Scientist: The surface to be covered is a mostly helical patch on HxsD, a His-Xaa-Ser system protein from Vibrio, with charged and hydrophobic side chains and a bit of loop. The binder is a nanobody.

The target sequence, possibly one domain of the protein, is MDVNTSPLSFDAKIYSKDALLKASYDLAKYAVFSISMKGSDLLVSIELSSPSTNYHQLCNEFRTVVNDHELRLTIDQQTRAIKETIISAALSEAGVE

The starting nanobody is QVQLQESGGGLVQAGGSLRLSCAASGSIDDFYRMGWYRQAPGKQRELVAVIGGAGISYADSVKGRFTISRDNAKNTVYLQMDSLRPEDTAVYYCNARDFLGGPQEYWGQGTQVTVSS

Predicted starting complex, target first:
Amino acid sequence: MDVNTSPLSFDAKIYSKDALLKASYDLAKYAVFSISMKGSDLLVSIELSSPSTNYHQLCNEFRTVVNDHELRLTIDQQTRAIKETIISAALSEAGVE
Amino acid sequence: QVQLQESGGGLVQAGGSLRLSCAASGSIDDFYRMGWYRQAPGKQRELVAVIGGAGISYADSVKGRFTISRDNAKNTVYLQMDSLRPEDTAVYYCNARDFLGGPQEYWGQGTQVTVSS
Repeated sequence: MDVNTSPLSFDAKIYSKDALLKASYDLAKYAVFSISMKGSDLLVSIELSSPSTNYHQLCNEFRTVVNDHELRLTIDQQTRAIKETIISAALSEAGVE
Repeated sequence: QVQLQESGGGLVQAGGSLRLSCAASGSIDDFYRMGWYRQAPGKQRELVAVIGGAGISYADSVKGRFTISRDNAKNTVYLQMDSLRPEDTAVYYCNARDFLGGPQEYWGQGTQVTVSS
């Protein structure tokens, strides 16, 4: 059974390879994801592990999970900066004021 | 049929701690995503924390105070809640996602957390 269709395309200037890899790992039970590059696009080919899986719905879920990972990366960077700010403020209050 | 059972809720003073547990039952081996949501009276249900195979994320309001973790052998997810505030008062719901031919989502019945000042 041919469960492959056209690959998903992601603009490499907007989407990170790391987010695509993490989304592929989260959903690996349901499909094999193959990431490649064509020009400025990251392409994701999806090969379903079961013929009962709805390809369109999995593609939509993959896009959702990719966006979740892009948001998580931003949140992690912001959290680190906040912790550093709090530590700096605490040190200033304890010894330099 | 998959069932999620929360435990560990209760009454606690502000500044205190609670640990919530969510145990999965049924025939499903693994979920690709599990998490915690909460709903205060008169408010919409909001995401608190989520854990999947590739990472963890938190709502801004709980970062640095709450920690989500998973014991894969037991299909159990924990939410360690520290430095609790009255604003954390809500019913906490466990959530899990699977994908069997389409999106599948499971919810627990909820556990009450009440933080007194």

Colleague: Every structure and binding effect here is computed, not measured. All mutations are in the nanobody, and numbering is sequential along each chain, with no antibody scheme.

Scientist: Should F99->N, in CDR3, go into affinity maturation?

Colleague: No, it is predicted to undermine binding. A large hydrophobic ring gives way to a small polar amide. Neither this variant nor the starting design has a reliable placement on the target, so no particular contact can be blamed.

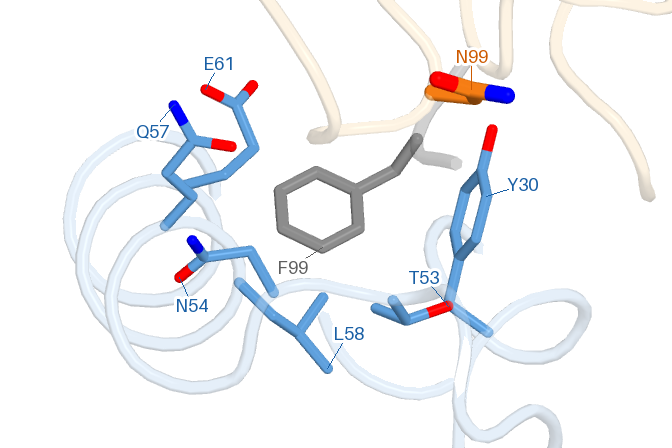
F99->N near target Y30, L58 and E61, with the old side chain gray, the new one orange and target residues blue. In every panel, a dashed line is a polar contact in that particular model; the text follows the consensus of the predictions, so the two can differ.

Scientist: Does G102->P, also in CDR3, weaken binding?

Colleague: Yes, the prediction says it does. Proline restricts a backbone that glycine leaves flexible, but with the docking still uncertain, that is only a possible cause.

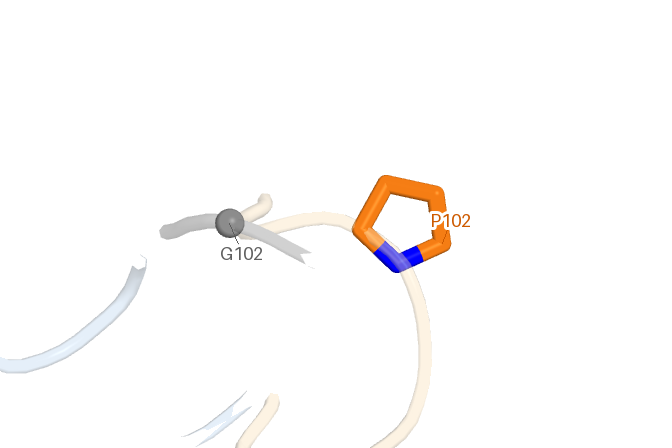
G102->P in an overlay, with no target residue close enough to draw.

Scientist: Would a variant with S57->N in CDR2, plus R97->G and G102->A in CDR3, outcompete the current lead?

Colleague: No, it is expected to lose to the starting design. It drops a positive charge and changes where CDR3 can flex, but there are no dependable contacts to explain the result.

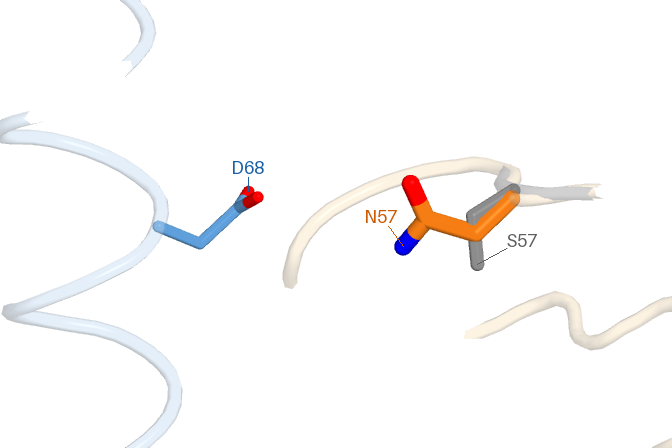
S57->N in an overlay, near target D68.

Scientist: Does Y32->F, in CDR1, loosen or tighten the grip?

Colleague: It loosens the predicted grip. Only a hydroxyl is removed, so that group may matter, although neither model is firm enough to show a partner for it.

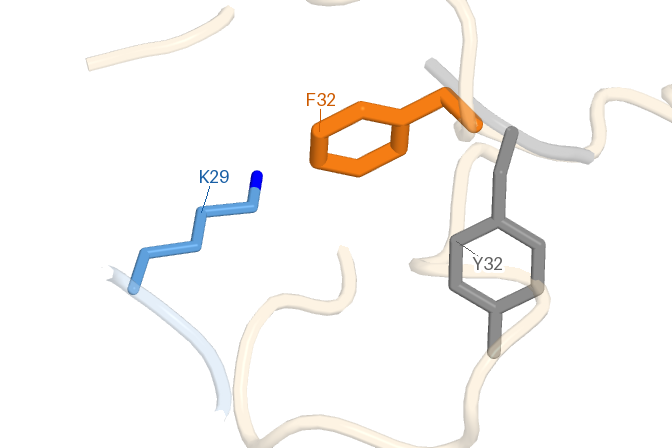
Y32->F in an overlay, near target K29.

Scientist: Is R97->A by itself worth taking into maturation?

Colleague: No, computed binding suffers. This suggests that the long, positive side chain is useful, though the unsettled placement cannot tell us how.

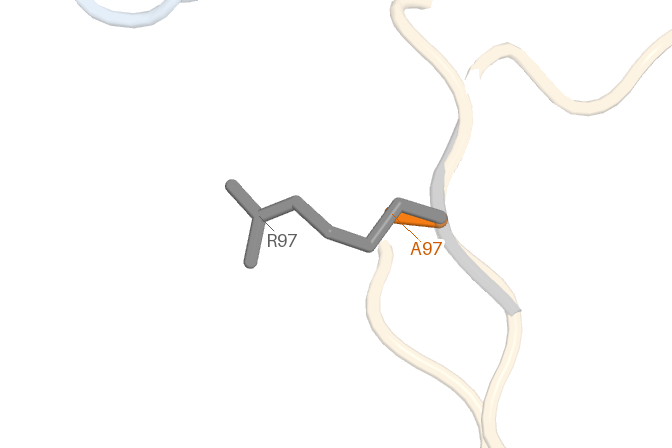
R97->A in an overlay, with no target residue within drawing range.

Scientist: Do A54->Y in CDR2, with D98->N and F99->T in CDR3, weaken binding?

Colleague: Yes, in the model they do. CDR2 gains a ring, while CDR3 loses a ring and a negative charge. No clear binding mode emerges, and the three effects cannot be separated.

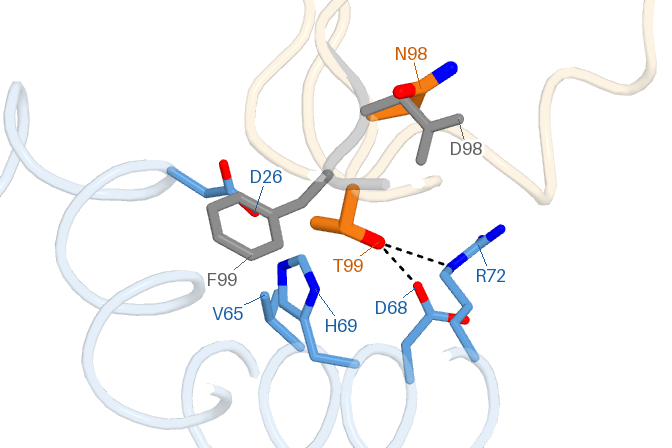
F99->T and D98->N in an overlay, with target D26, V65, D68, H69 and R72.

Scientist: Would A54->T, R97->N and P103->L together beat the current lead?

Colleague: No, they are predicted to fall behind. Every variant so far without the binder's R97 has lost, but this one has two other mutations and no trustworthy contacts.

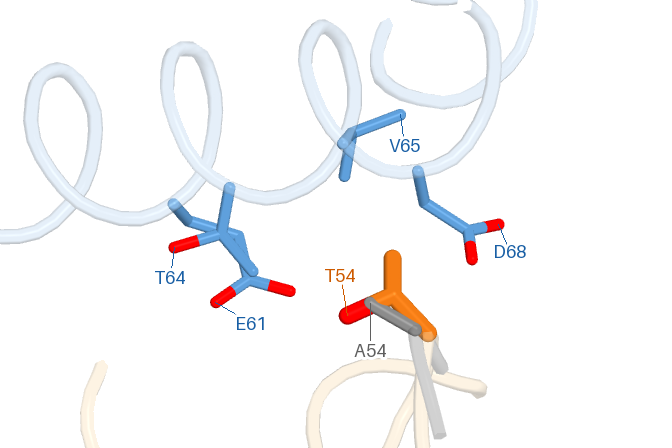
A54->T in an overlay, with target E61, T64, V65 and D68.

Scientist: Which way do R33->E in CDR1, A54->G in CDR2 and Q104->K in CDR3 move the grip?

Colleague: Toward weaker predicted binding. One charge is reversed, another added and a methyl removed, yet the nanobody still finds no convincing seat. The starting design remains the current lead.

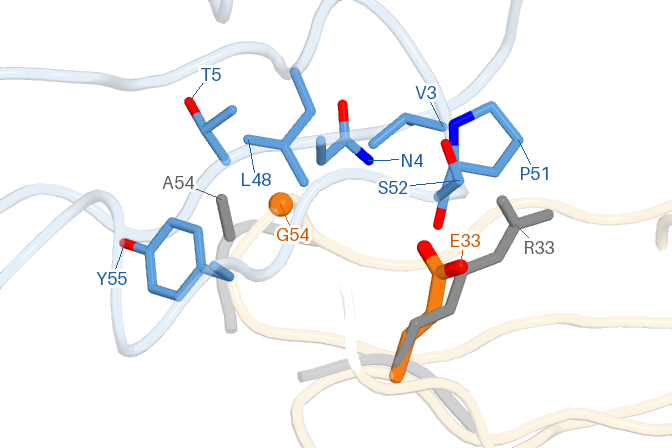
A54->G and R33->E in an overlay, with target residues including L48, P51, S52 and Y55.

Scientist: Should S57->D go into the maturation round?

Colleague: Yes, it is predicted to boost binding, and it becomes the current lead. The nanobody now has a credible pose, in which its D57 forms a salt bridge with target R72. Since this is the only mutation, that charge pair plausibly anchors CDR2, as neutral serine could not. In this pose, the binder's Y32 lies against target D26, L27, Y30, E61 and V65 and hydrogen-bonds to E61.

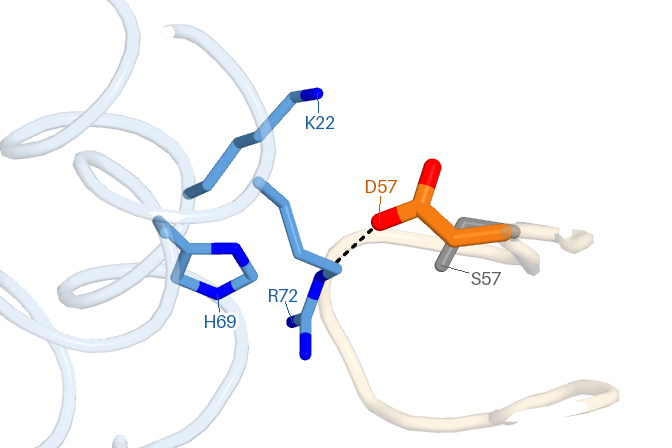
S57->D in an overlay, with target K22, H69 and R72.

Scientist: Do Y32->W, V50->I and A54->W weaken binding?

Colleague: Yes, the predicted loss is large, and the pose is no longer reliable. The binder's Y32 was closely surrounded, V50 only grazed target R72, and A54 rested on target K22 with its backbone hydrogen-bonded to D26. All three replacements are bigger, so crowding is a reasonable guess, and tryptophan also lacks the tyrosine hydroxyl.

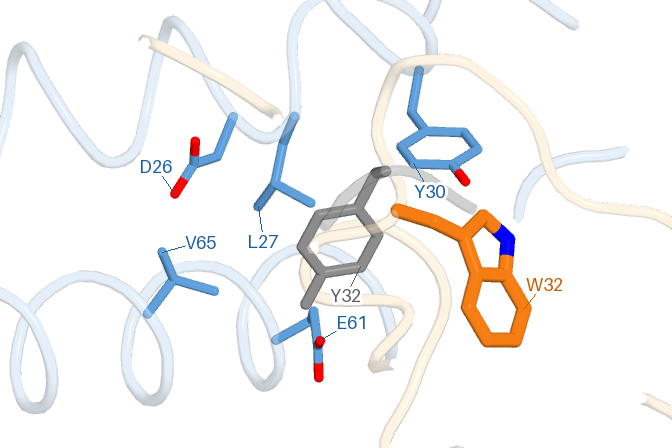
Y32->W overlaid on the earlier pose, with target D26, L27, Y30, E61 and V65.

Scientist: Would G52->R and A54->S in CDR2, with F99->I in CDR3, outcompete the current lead?

Colleague: Yes, they are expected to, and all three are carried forward. Glycine at 52 hardly reached target D26, whereas arginine forms salt bridges with both D26 and D68. Meanwhile the binder's R33 gives up its own bridge to D68 and its unfavorable closeness to target R72.

Serine at 54 keeps alanine's contacts and adds a hydrogen bond to target D26. Isoleucine at 99 keeps phenylalanine's backbone bond to target Y30 and its packing against Y30, L58 and E61, but no longer touches T53 or Q57. Better pairing with the two aspartates may drive the gain, though no mutation is isolated here.

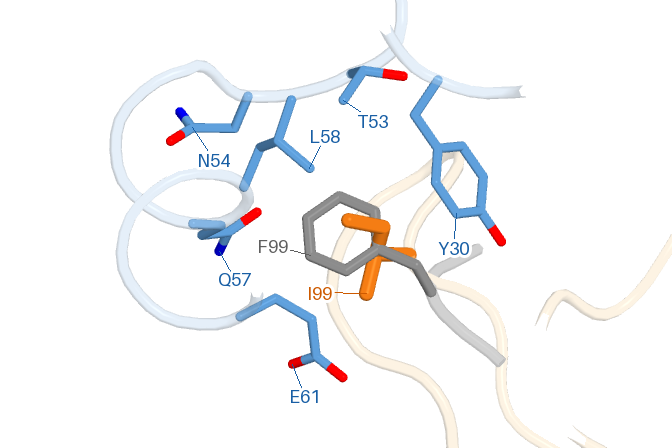
F99->I with target Y30, T53, Q57, L58 and E61.

Scientist: Do Y32->T, S54->D and D57->V weaken or strengthen the grip?

Colleague: They weaken it greatly in the prediction, leaving no dependable pose. Threonine is probably too short to fill the space of the binder's Y32. Aspartate at 54 would put a negative charge beside target D26, where serine made a hydrogen bond, and valine at 57 cannot form the salt bridge to target R72. Any of these could be responsible.

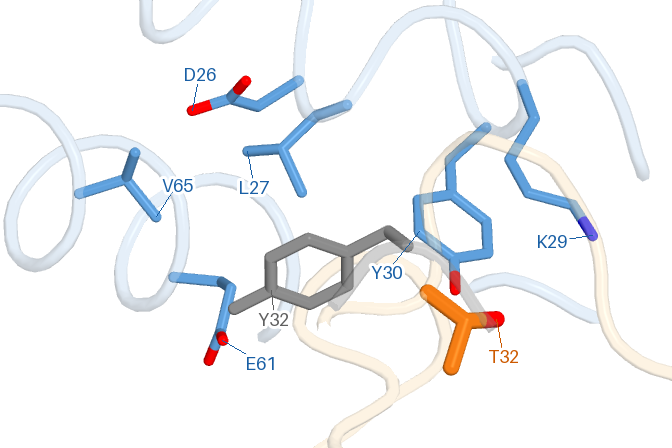
Y32->T overlaid on the earlier pose, with target D26, L27, Y30, E61 and V65.

Scientist: Do S54->G, D57->V and, in CDR3, L100->R belong in the maturation round?

Colleague: No, they are predicted to undermine binding severely, and the docking becomes uncertain. Glycine has no side chain to offer target K22 or D26, and a charged arginine replaces the leucine that leaned on target Y30. Losing the bridge to target R72 is a likely contributor, since that bridge appeared together with the first credible pose.

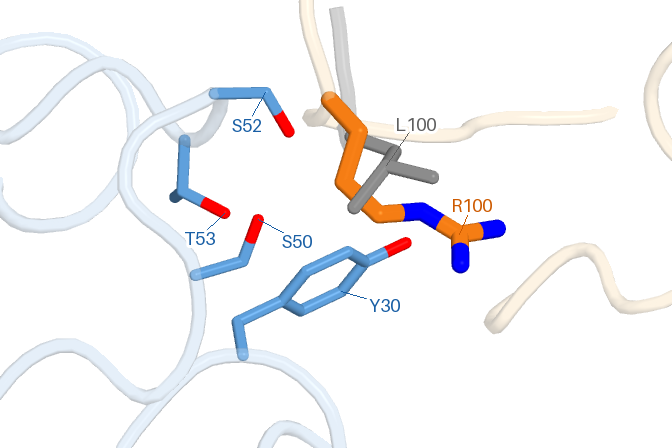
L100->R with target Y30, S50, S52 and T53.

Scientist: Do D30->N in CDR1, with L100->T and G102->I in CDR3, weaken binding?

Colleague: No, they strengthen computed binding, and this variant becomes the current lead. Asparagine at 30 keeps aspartate's backbone hydrogen bond to target K29. Threonine at 100 still touches target Y30 and now meets T53 too. Isoleucine at 102 makes no lasting contact, where glycine just brushed target Q57.

Nearby, the binder's D98 gains a hydrogen bond to target Y30, and its Q104 gains one to Q57 as its P103 leaves that residue. CDR3 seems to settle differently, but the credit belongs to the set.

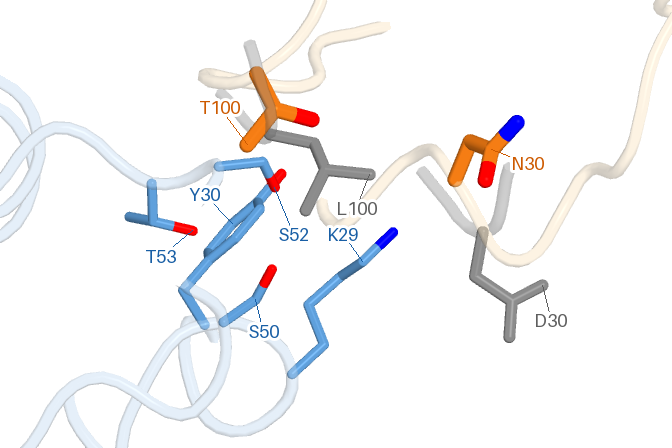
L100->T and D30->N with target K29, Y30, S52 and T53.

Scientist: Would V50->L, S54->D and D98->T win against the current lead?

Colleague: No, they are expected to lose by a wide margin, with no convincing placement. The binder's V50 was only at the edge of target R72, but D98 had that hydrogen bond to target Y30. Aspartate at 54 again appears in a large loss, consistent with repulsion from target D26, though it never appears alone.

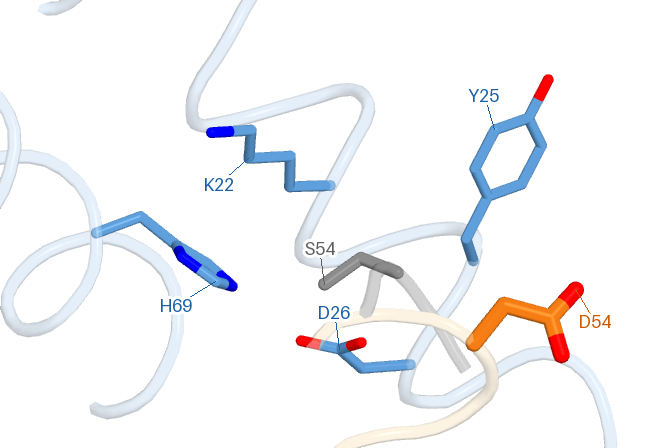
S54->D overlaid on the earlier pose, with target K22, Y25, D26 and H69.

Scientist: What do Y32->R, R52->K and D98->A do to the grip?

Colleague: The modelled grip is much weaker, and the pose cannot be trusted. Arginine at 32 would bring a charge against hydrophobic target L27 and V65. Lysine at 52 stays positive but may not span target D26 and D68 as arginine's broad tip does. Alanine at 98 has no side-chain group to hydrogen-bond to target Y30.

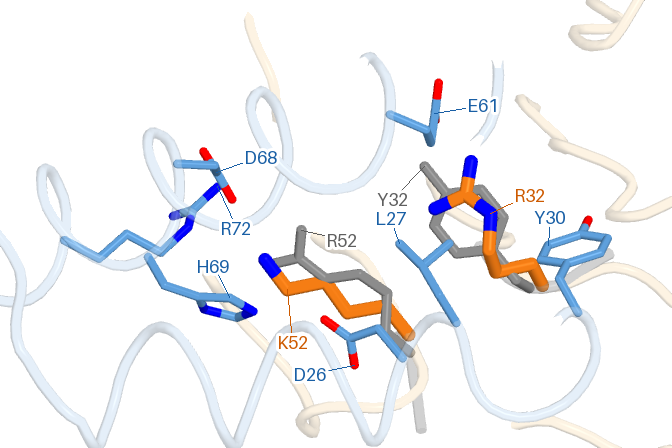
Y32->R and R52->K overlaid on the earlier pose, with target D26, L27, Y30, E61, D68 and R72.

Scientist: Should N30->E, Y32->K and D98->P go forward into maturation?

Colleague: No, predicted binding drops sharply and the placement is again unresolved. The binder's N30 held target K29 through the backbone, so its replacement explains little. Proline at 98 removes the group that bonded to target Y30 and constrains the loop. Lysine at 32 might pair with target E61, but probably cannot reproduce the packing of the tyrosine ring.

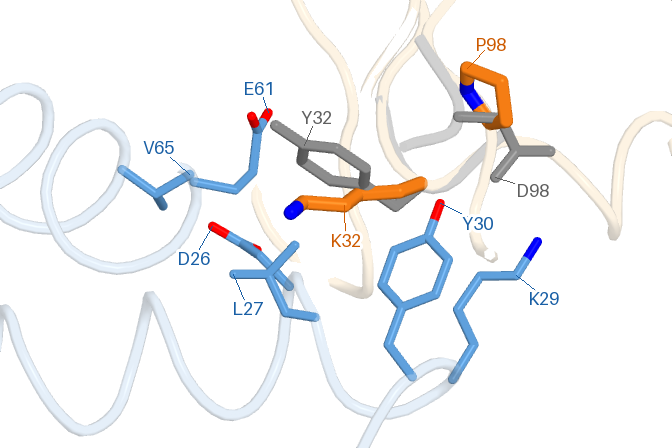
Y32->K and D98->P overlaid on the earlier pose, with target D26, L27, Y30, E61 and V65.

Scientist: Does I99->F, restoring the original residue, weaken binding?

Colleague: Yes, it is predicted to, although the pose survives. Phenylalanine adds target T53 and Q57 to the packing on Y30, L58 and E61, but loses the backbone hydrogen bond to Y30. The binder's N30 gains a backbone bond to target Y30, while its T100 loses T53 and its Q104 loses Q57. The larger ring seems to displace its neighbors, so touching more residues need not help.

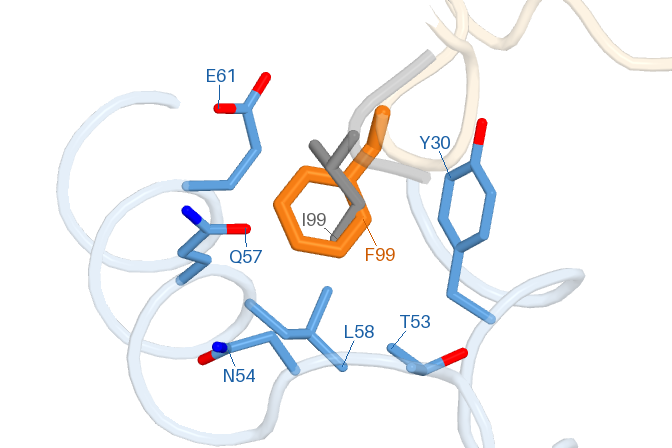
I99->F with target Y30, T53, Q57, L58 and E61.

Scientist: Which design comes out best overall?

Colleague: The one carrying D30->N, G52->R, A54->S, S57->D, F99->I, L100->T and G102->I. It is predicted to bind far better than the start, with moderate confidence in its interface.

Its sequence is QVQLQESGGGLVQAGGSLRLSCAASGSIDNFYRMGWYRQAPGKQRELVAVIRGSGIDYADSVKGRFTISRDNAKNTVYLQMDSLRPEDTAVYYCNARDITGIPQEYWGQGTQVTVSS

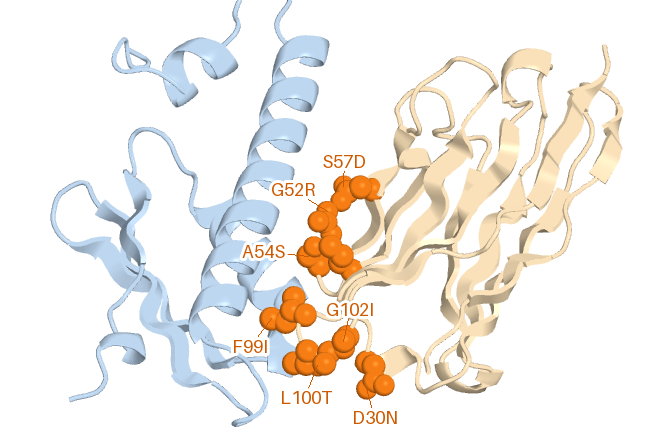
The whole final complex, with the target pale blue, the binder pale orange and side chains that differ from the start as orange spheres.

Scientist: So what does this target want from a binder?

Colleague: The predictions favor matched charges in CDR2: aspartate at 57 for target R72, which has the clearest single-mutation support, and arginine at 52 for target D26 and D68. A small serine at 54 adds a bond to D26. In CDR1, they favor tyrosine at 32, bedded among target L27, Y30 and V65 and bonded to E61, while the backbone at 29 and 30 holds target K29.

In CDR3, they favor arginine at 97 for a salt bridge to target E61, and isoleucine over phenylalanine at 99 against target Y30 and L58. Polar residues complete the fit, with the binder's D98 and T100 on target Y30 and its Q104 on Q57.

They disfavor replacing the binder's Y32, R97 or D98, putting valine at 57, or putting bulk or negative charge at 54. Most of those warnings come from combined mutations or uncertain poses, so the blame on any one residue is tentative.